Engineer: This site presents an exposed strand edge, whose backbone needs hydrogen-bond partners, beside a largely hydrophobic helix face that needs covering. How can one small protein satisfy both? The target is a putative ModE-family transcriptional regulator from Desulfobacterales, possibly just one domain of it, and the design is a 76-residue minibinder.

Target: MRIKVKVSIINNSGVPVMGPGPLDLLAKVKEHSSISQAAKGMNLSYVKALNMLNRLEKSLGHKLFLRRRGGNDRGGTELTPFAEYYLDHYSNLEKRVTEFANAEFQSFLKEIESRGEDSRN

Starting binder: DETLYLEIIFEVIDDKGKSVKYRLLFNLNGEPVEGPGVEVDKGVSLEILSADYDNPELIKDAIAFALIFTKKFKSQ

The two are predicted to dock like this:
Amino acid sequence: MRIKVKVSIINNSGVPVMGPGPLDLLAKVKEHSSISQAAKGMNLSYVKALNMLNRLEKSLGHKLFLRRRGGNDRGGTELTPFAEYYLDHYSNLEKRVTEFANAEFQSFLKEIESRGEDSRN
Amino acid sequence: DETLYLEIIFEVIDDKGKSVKYRLLFNLNGEPVEGPGVEVDKGVSLEILSADYDNPELIKDAIAFALIFTKKFKSQ
Repeated sequence: MRIKVKVSIINNSGVPVMGPGPLDLLAKVKEHSSISQAAKGMNLSYVKALNMLNRLEKSLGHKLFLRRRGGNDRGGTELTPFAEYYLDHYSNLEKRVTEFANAEFQSFLKEIESRGEDSRN
Repeated sequence: DETLYLEIIFEVIDDKGKSVKYRLLFNLNGEPVEGPGVEVDKGVSLEILSADYDNPELIKDAIAFALIFTKKFKSQ
């Protein structure tokens, strides 16, 4: 018996404001400096990726992206300092919760295995 | 203005691939909050998202774990 764990931040309307999807998208934007390439990496349309990011910005009350305007083709998208902070802190939160859940599940499995042995005829 | 919650979705899977997927809600201090689904303990709501109902022992184990997790998560 095993578990899978998904951690999200949701608002009081039940709408996710952070989770595996938005986290992965932010990380890919940081990696590629491009929302378009990040969306492709997630099999999302550019419009769907923008909508996800816009909803995230609205819920957080902060801009997440800086559009680079180099005046040449080197332009790209960078994360704001707030987006970098948020990406790092959510990633750490998700990691800590997941590790705790897995550890507690292993303890639970040992407990029910012991009880099952006691209860077997 | 918006209150934020921590949503944790568990999928408990047995050796035959049968599963129970459920949702728990916490405030950002790790305390359980009332939400959709069935109250499984005082102030603890569990929403079953999908389940193989032909395995009631798996469902019982999934709920038992949810209660243990909630209690220990609160203590963290």

Analyst: The structures and outcomes here are all computed, with no affinity measured. The binder's first strand pairs with the target strand running from R2 to I10, while its helix lies against target V97, F100, A101, E104, F105 and F108. Each step edits the running best, initially the starting binder.

Engineer: I'm curious whether E11→D, in the binder's first strand, leaves the target bound more firmly.

Analyst: No, just as firmly, according to the prediction. Both residues pair with target K4 through the backbone, which a shorter side chain can do equally well.

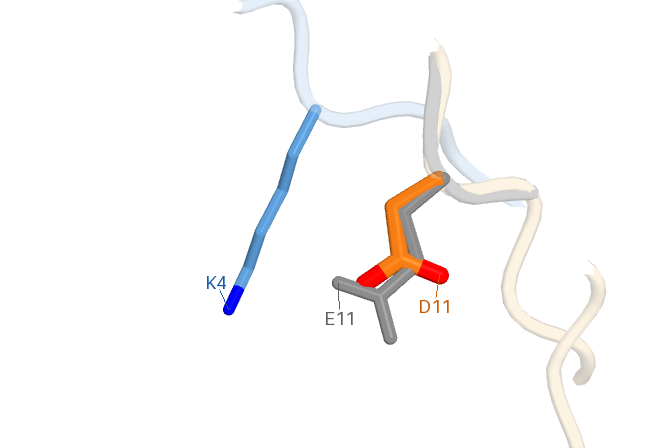
Binder E11→D beside target K4, with the old side chain gray, the new one orange and target residues blue. Each close-up shows one of several predicted models, with close polar atoms joined by dashes; the text goes by what most predictions agree on, which may be fewer bonds.

Engineer: True or false: E34→D with K72→R would boost affinity.

Analyst: False; predicted affinity stays level. Binder loop position 34 makes no steady target contact with either residue. On the helix, arginine keeps lysine's positive charge, its packing and its salt bridge with target E104.

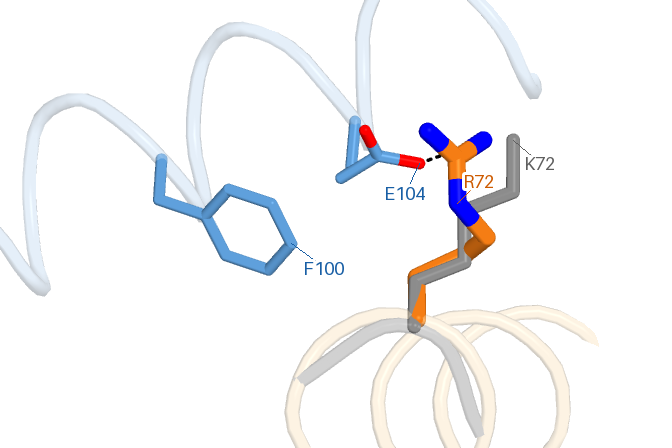
Binder K72→R with target F100 and E104.

Engineer: Does a variant with K72→R alone lose affinity?

Analyst: No, affinity is predicted to be preserved. The arginine retains the salt bridge to target E104 and also rests against target F100, but that extra touch brings no clear benefit.

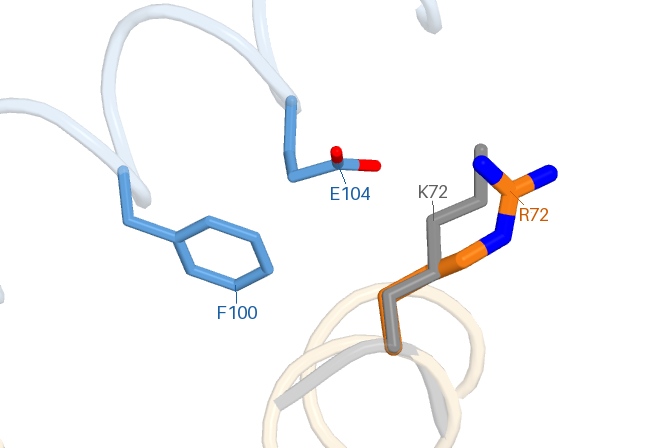
Binder K72→R near target F100 and E104.

Engineer: Does E2→Q, in the binder's opening loop, strengthen its hold?

Analyst: No, modelled binding stays roughly where it was. Glutamine still lies against target N11 but loses glutamate's hydrogen bond to it, and binder I9 slips off target K6. Neither contact seems essential in this setting.

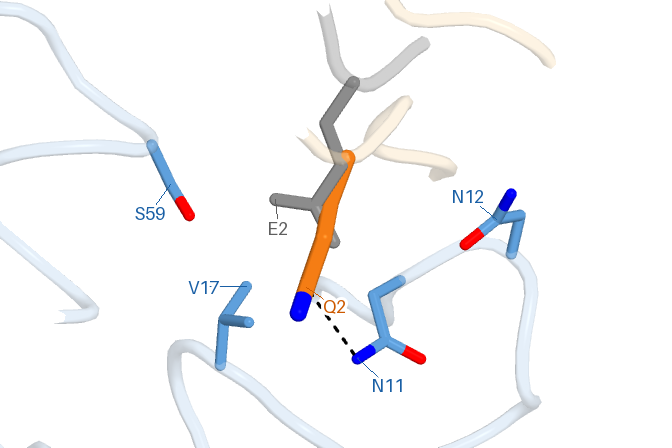
Binder E2→Q with target N11, N12, V17 and S59.

Engineer: True or false: K21→E with N55→D strengthens binding.

Analyst: False; predicted binding is essentially unchanged. These binder positions, in the second strand and a loop, have no steady target contact before or after, so the added negative charge probably lacks a partner.

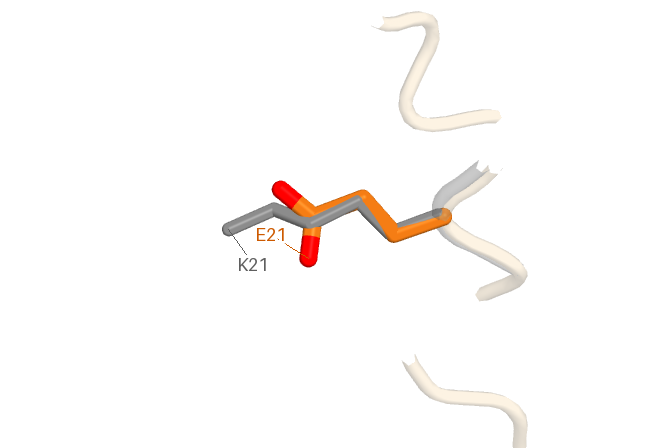
Binder K21→E, with no target residue close enough to draw.

Engineer: How does E11→I stack up against the running best?

Analyst: Roughly level in the prediction. Isoleucine generally suits strands, but it makes the same backbone pairing with target K4 as glutamate and aspartate. That suggests the charge here matters little.

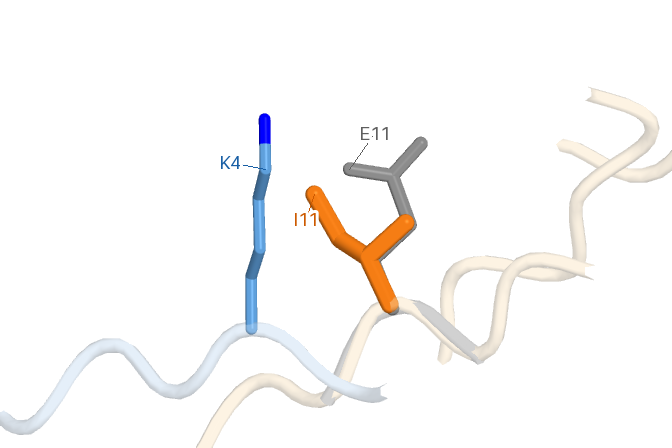
Binder E11→I beside target K4.

Engineer: I'm curious whether Y5→Q, early in the first strand, holds the target more firmly.

Analyst: No, the computed grip is just as firm. Glutamine keeps the backbone pairing with target I10 and gives up the ring's contact with target N12. Binder I9 also leaves target K6. The ring appears dispensable.

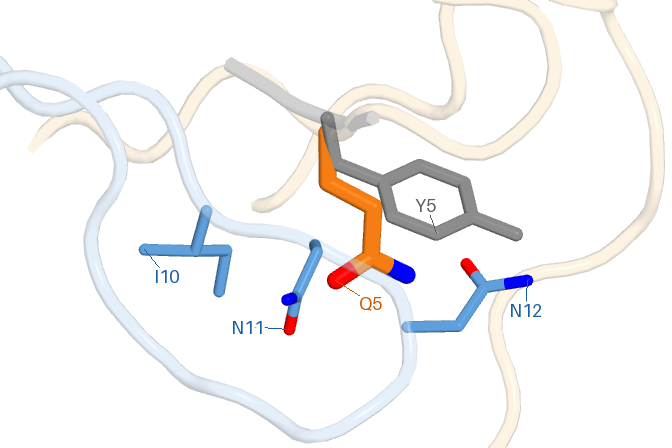
Binder Y5→Q with target I10, N11 and N12.

Engineer: True or false: A64→Y, on the binder's helix, would raise affinity.

Analyst: False; expected affinity stays level. Alanine already touches target F108, and tyrosine meets the same residue. There seems to be room for a ring, but it finds no new steady partner.

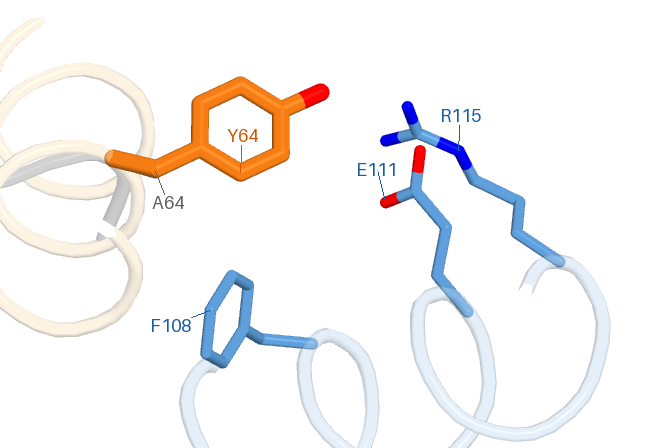
Binder A64→Y with target F108, E111 and R115.

Engineer: Does the F10→W variant lose affinity?

Analyst: Yes, the prediction is a loss. Binder F10 reaches from the first strand toward target I3, V5 and A101, where the target's strand and helix meet. Tryptophan touches the same residues, so the contacts alone don't explain the drop. Its larger ring may fit this hydrophobic spot less comfortably.

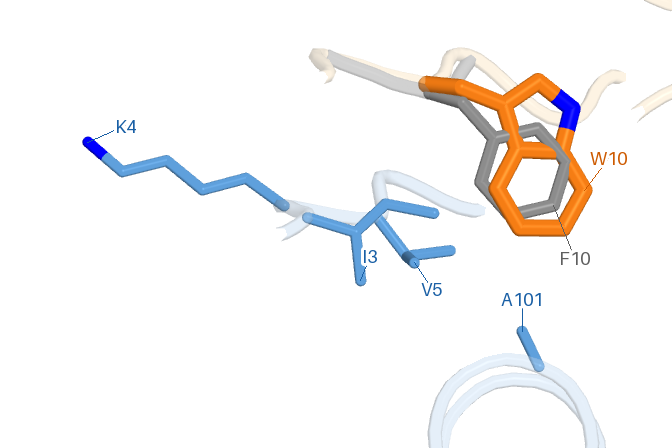
Binder F10→W with target I3, K4, V5 and A101.

Engineer: Does L58→V, on the binder's helix, strengthen its hold?

Analyst: No, predicted binding stays about the same. Leucine rests on target M1, while the shorter valine has no steady target contact. That touch at the target's terminus apparently contributes little.

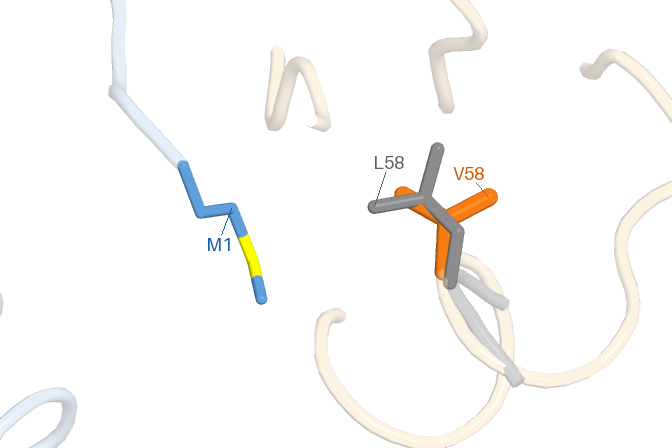
Binder L58→V near target M1.

Engineer: True or false: Y5→W strengthens binding.

Analyst: False; modelled binding is essentially unchanged. Tryptophan keeps the backbone pairing with target I10, adds packing against it, and swaps packing on target N12 for a hydrogen bond. With tyrosine, glutamine and tryptophan all comparable, the backbone is probably what counts here.

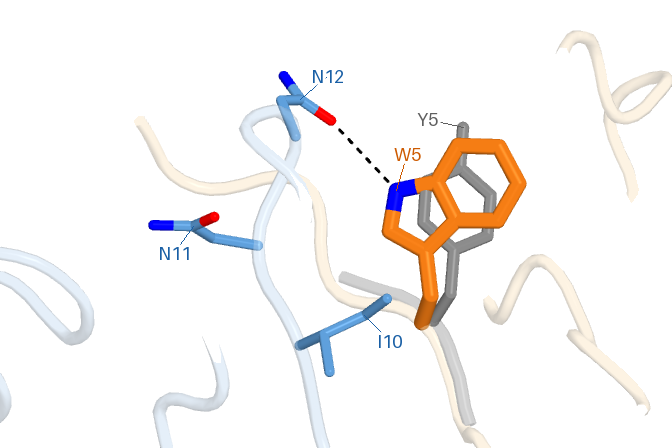
Binder Y5→W with target I10, N11 and N12.

Engineer: How does K72→R with S75→A compare with the running best?

Analyst: They are predicted to be roughly level. Arginine again keeps the salt bridge to target E104 and reaches target F100. Alanine generally favors helices, but neither it nor serine at binder position 75 steadily touches the target.

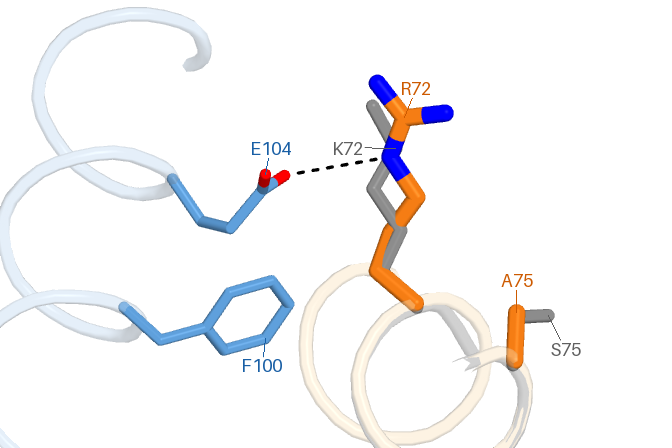
Binder K72→R and S75→A with target F100 and E104.

Engineer: I'm curious whether E11→D with L25→A leaves the target bound more firmly.

Analyst: No, just as firmly, by the prediction. Backbone pairing with target K4 persists. Binder L25, on the second strand, only grazes target I10, and alanine loses that touch. Binder Y5 now meets target I10, perhaps compensating, while binder I9 leaves target K6. The starting binder remains the running best.

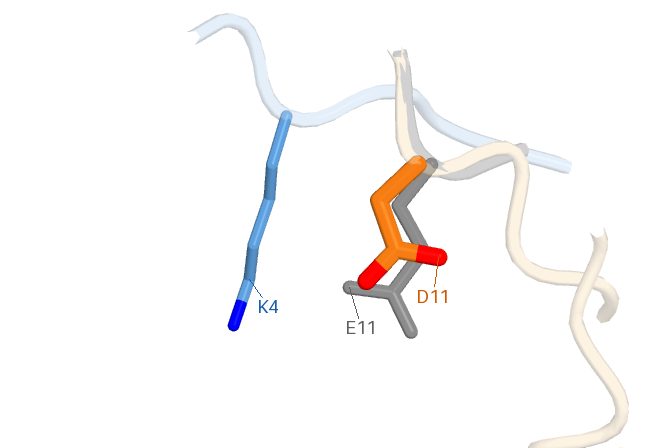
Binder E11→D next to target K4.

Engineer: True or false: L4→H, early in the first strand, would boost affinity.

Analyst: True, predicted affinity goes up. Leucine lies against target I9 and N11; histidine keeps both and also reaches target V17. A flat ring with polar nitrogens may suit this mix of hydrocarbon and amide neighbors. The running best now carries H4.

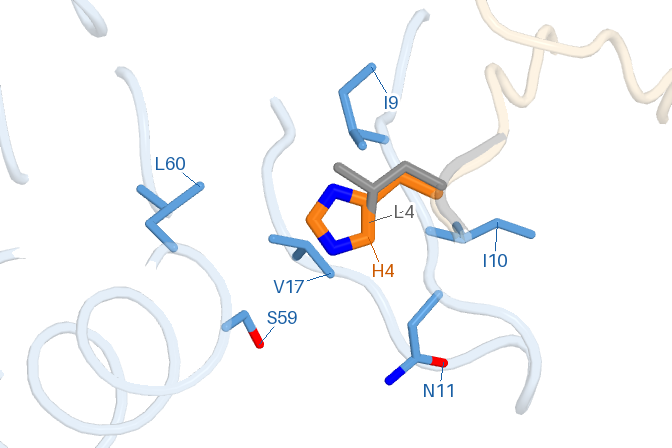
Binder L4→H with target I9, I10, N11, V17, S59 and L60.

Engineer: Does the L58→S variant lose affinity?

Analyst: No, it is predicted to gain affinity, and S58 is carried forward. By now leucine only brushes target M1, and serine has no steady target contact. Elsewhere, binder E7 trades packing on target S8 for a hydrogen bond, binder L25 settles against target I10, and binder D61 leaves target M1. Valine also lost the terminal contact, before H4 was present, without a gain, so that loss alone is no explanation. The benefit may be indirect.

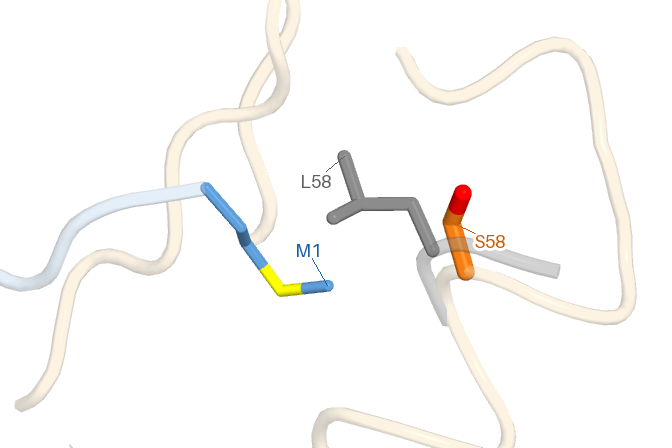
Binder L58→S near target M1.

Engineer: Does F69→M, on the binder's helix, strengthen its hold?

Analyst: No, predicted binding gets much weaker. Phenylalanine lies against target F100 and A101. Methionine touches both plus target E104, while binder Y5 and K72 gain packing on target I10 and E104 respectively. Binder T3 loses a hydrogen bond to target N12. Despite the added contacts, a flexible chain probably cannot replace a broad, rigid ring against this surface.

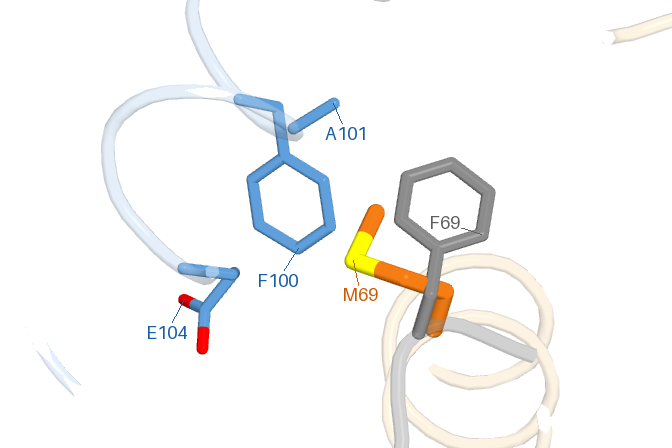
Binder F69→M with target F100, A101 and E104.

Engineer: True or false: E2→Q with T3→S strengthens binding.

Analyst: False; modelled binding gets weaker. Binder position 2 loses both its hydrogen bond and its packing with target N11. Serine keeps the backbone pairing with target N12 but drops a further hydrogen bond to it, while binder E7 regains packing on target S8. The opening loop may be less well anchored. E2→Q alone was neutral in an earlier design and T3→S is not tried alone, so neither can be singled out.

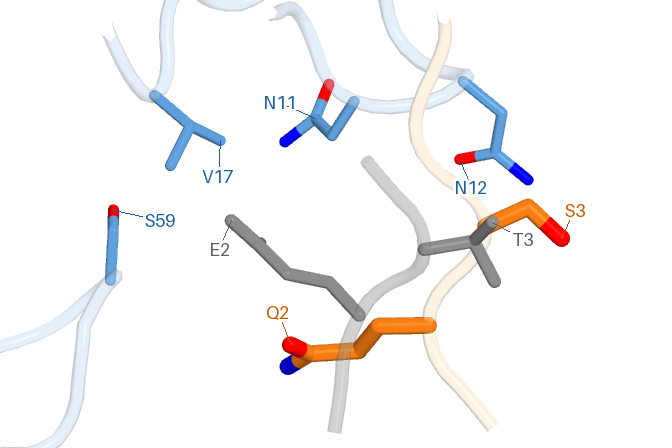
Binder T3→S and E2→Q with target N11, N12, V17 and S59.

Engineer: How does V12→T with F73→Y stack up against the running best?

Analyst: Ahead of it in the prediction, and both edits are carried forward. In the strand, threonine keeps valine's branched shape and its contacts with target I3 and F105, but lets go of target M1. On the helix, tyrosine keeps a ring against target V97 and F100. Binder K72 gains packing on target E104, while binder I9 and F10 leave target K6 and A101 respectively. The new hydroxyls may suit partly exposed edges, but the contacts don't clearly explain the gain or show which edit supplies it.

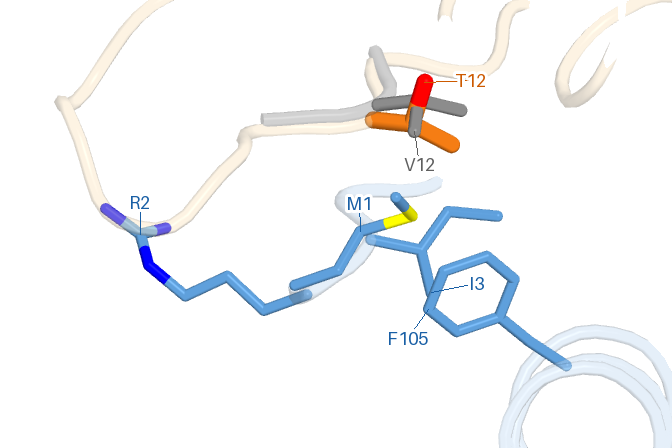
Binder V12→T with target M1, R2, I3 and F105.

Engineer: I'm curious whether F65→Y, on the binder's helix, holds the target more firmly than the running best does.

Analyst: No, the predicted hold is just as firm, so F65 stays. Both rings touch target I3, E104, F105 and F108, and the hydroxyl adds a hydrogen bond to the backbone of target A101. Binder T3 gains packing on target N12, while binder F10 loses target V5. The new bond may only repay the cost of taking the hydroxyl out of water.

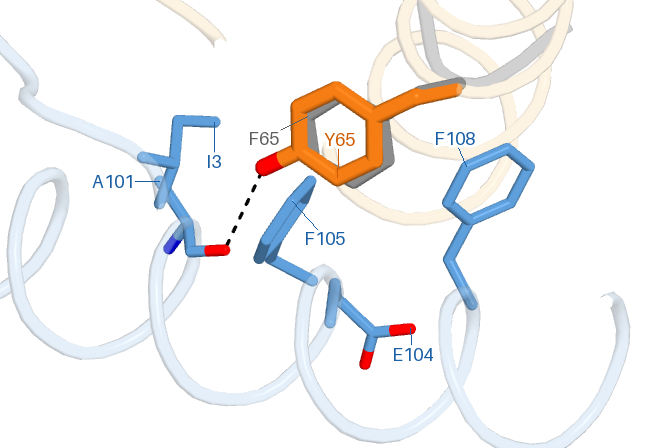
Binder F65→Y with target I3, A101, E104, F105 and F108.

Engineer: Which design comes out best overall?

Analyst: The one carrying L4→H, V12→T, L58→S and F73→Y. It is predicted to bind far better than the start, with a confidently modelled interface.

Final binder: DETHYLEIIFETIDDKGKSVKYRLLFNLNGEPVEGPGVEVDKGVSLEILSADYDNPESIKDAIAFALIFTKKYKSQ

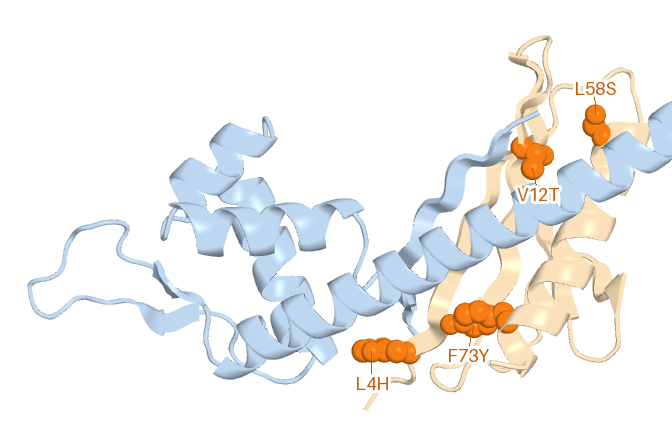
The whole final complex, with the target pale blue, the binder pale orange and side chains that differ from the start as orange spheres.

Engineer: So what does this target want from a binder?

Analyst: The predictions favor a paired strand beside an aromatic helix face. Binder positions 3, 5, 7, 9, 11 and 13 pair through the backbone with target N12, I10, S8, K6, K4 and R2 respectively, and positions 5 and 11 accept quite different side chains. At one end of that strand, the models favor histidine at binder position 4, against target I9, N11 and V17, with E2 and T3 retained in the adjoining loop.

For the hydrophobic surface, they favor phenylalanine at binder position 10, against target I3 and V5, and especially at 69, against target F100 and A101. Binder position 65 takes phenylalanine or tyrosine, and 72 takes lysine or arginine near target E104, though the final model shows no salt bridge there. Binder T12 and Y73 are favored as a pair, and serine at 58 is favored without steadily touching the target.

The predictions argue against tryptophan at binder position 10, methionine at 69, and the combination of Q2 and S3. They also caution against trusting an extra contact by itself, since several leave expected binding unchanged.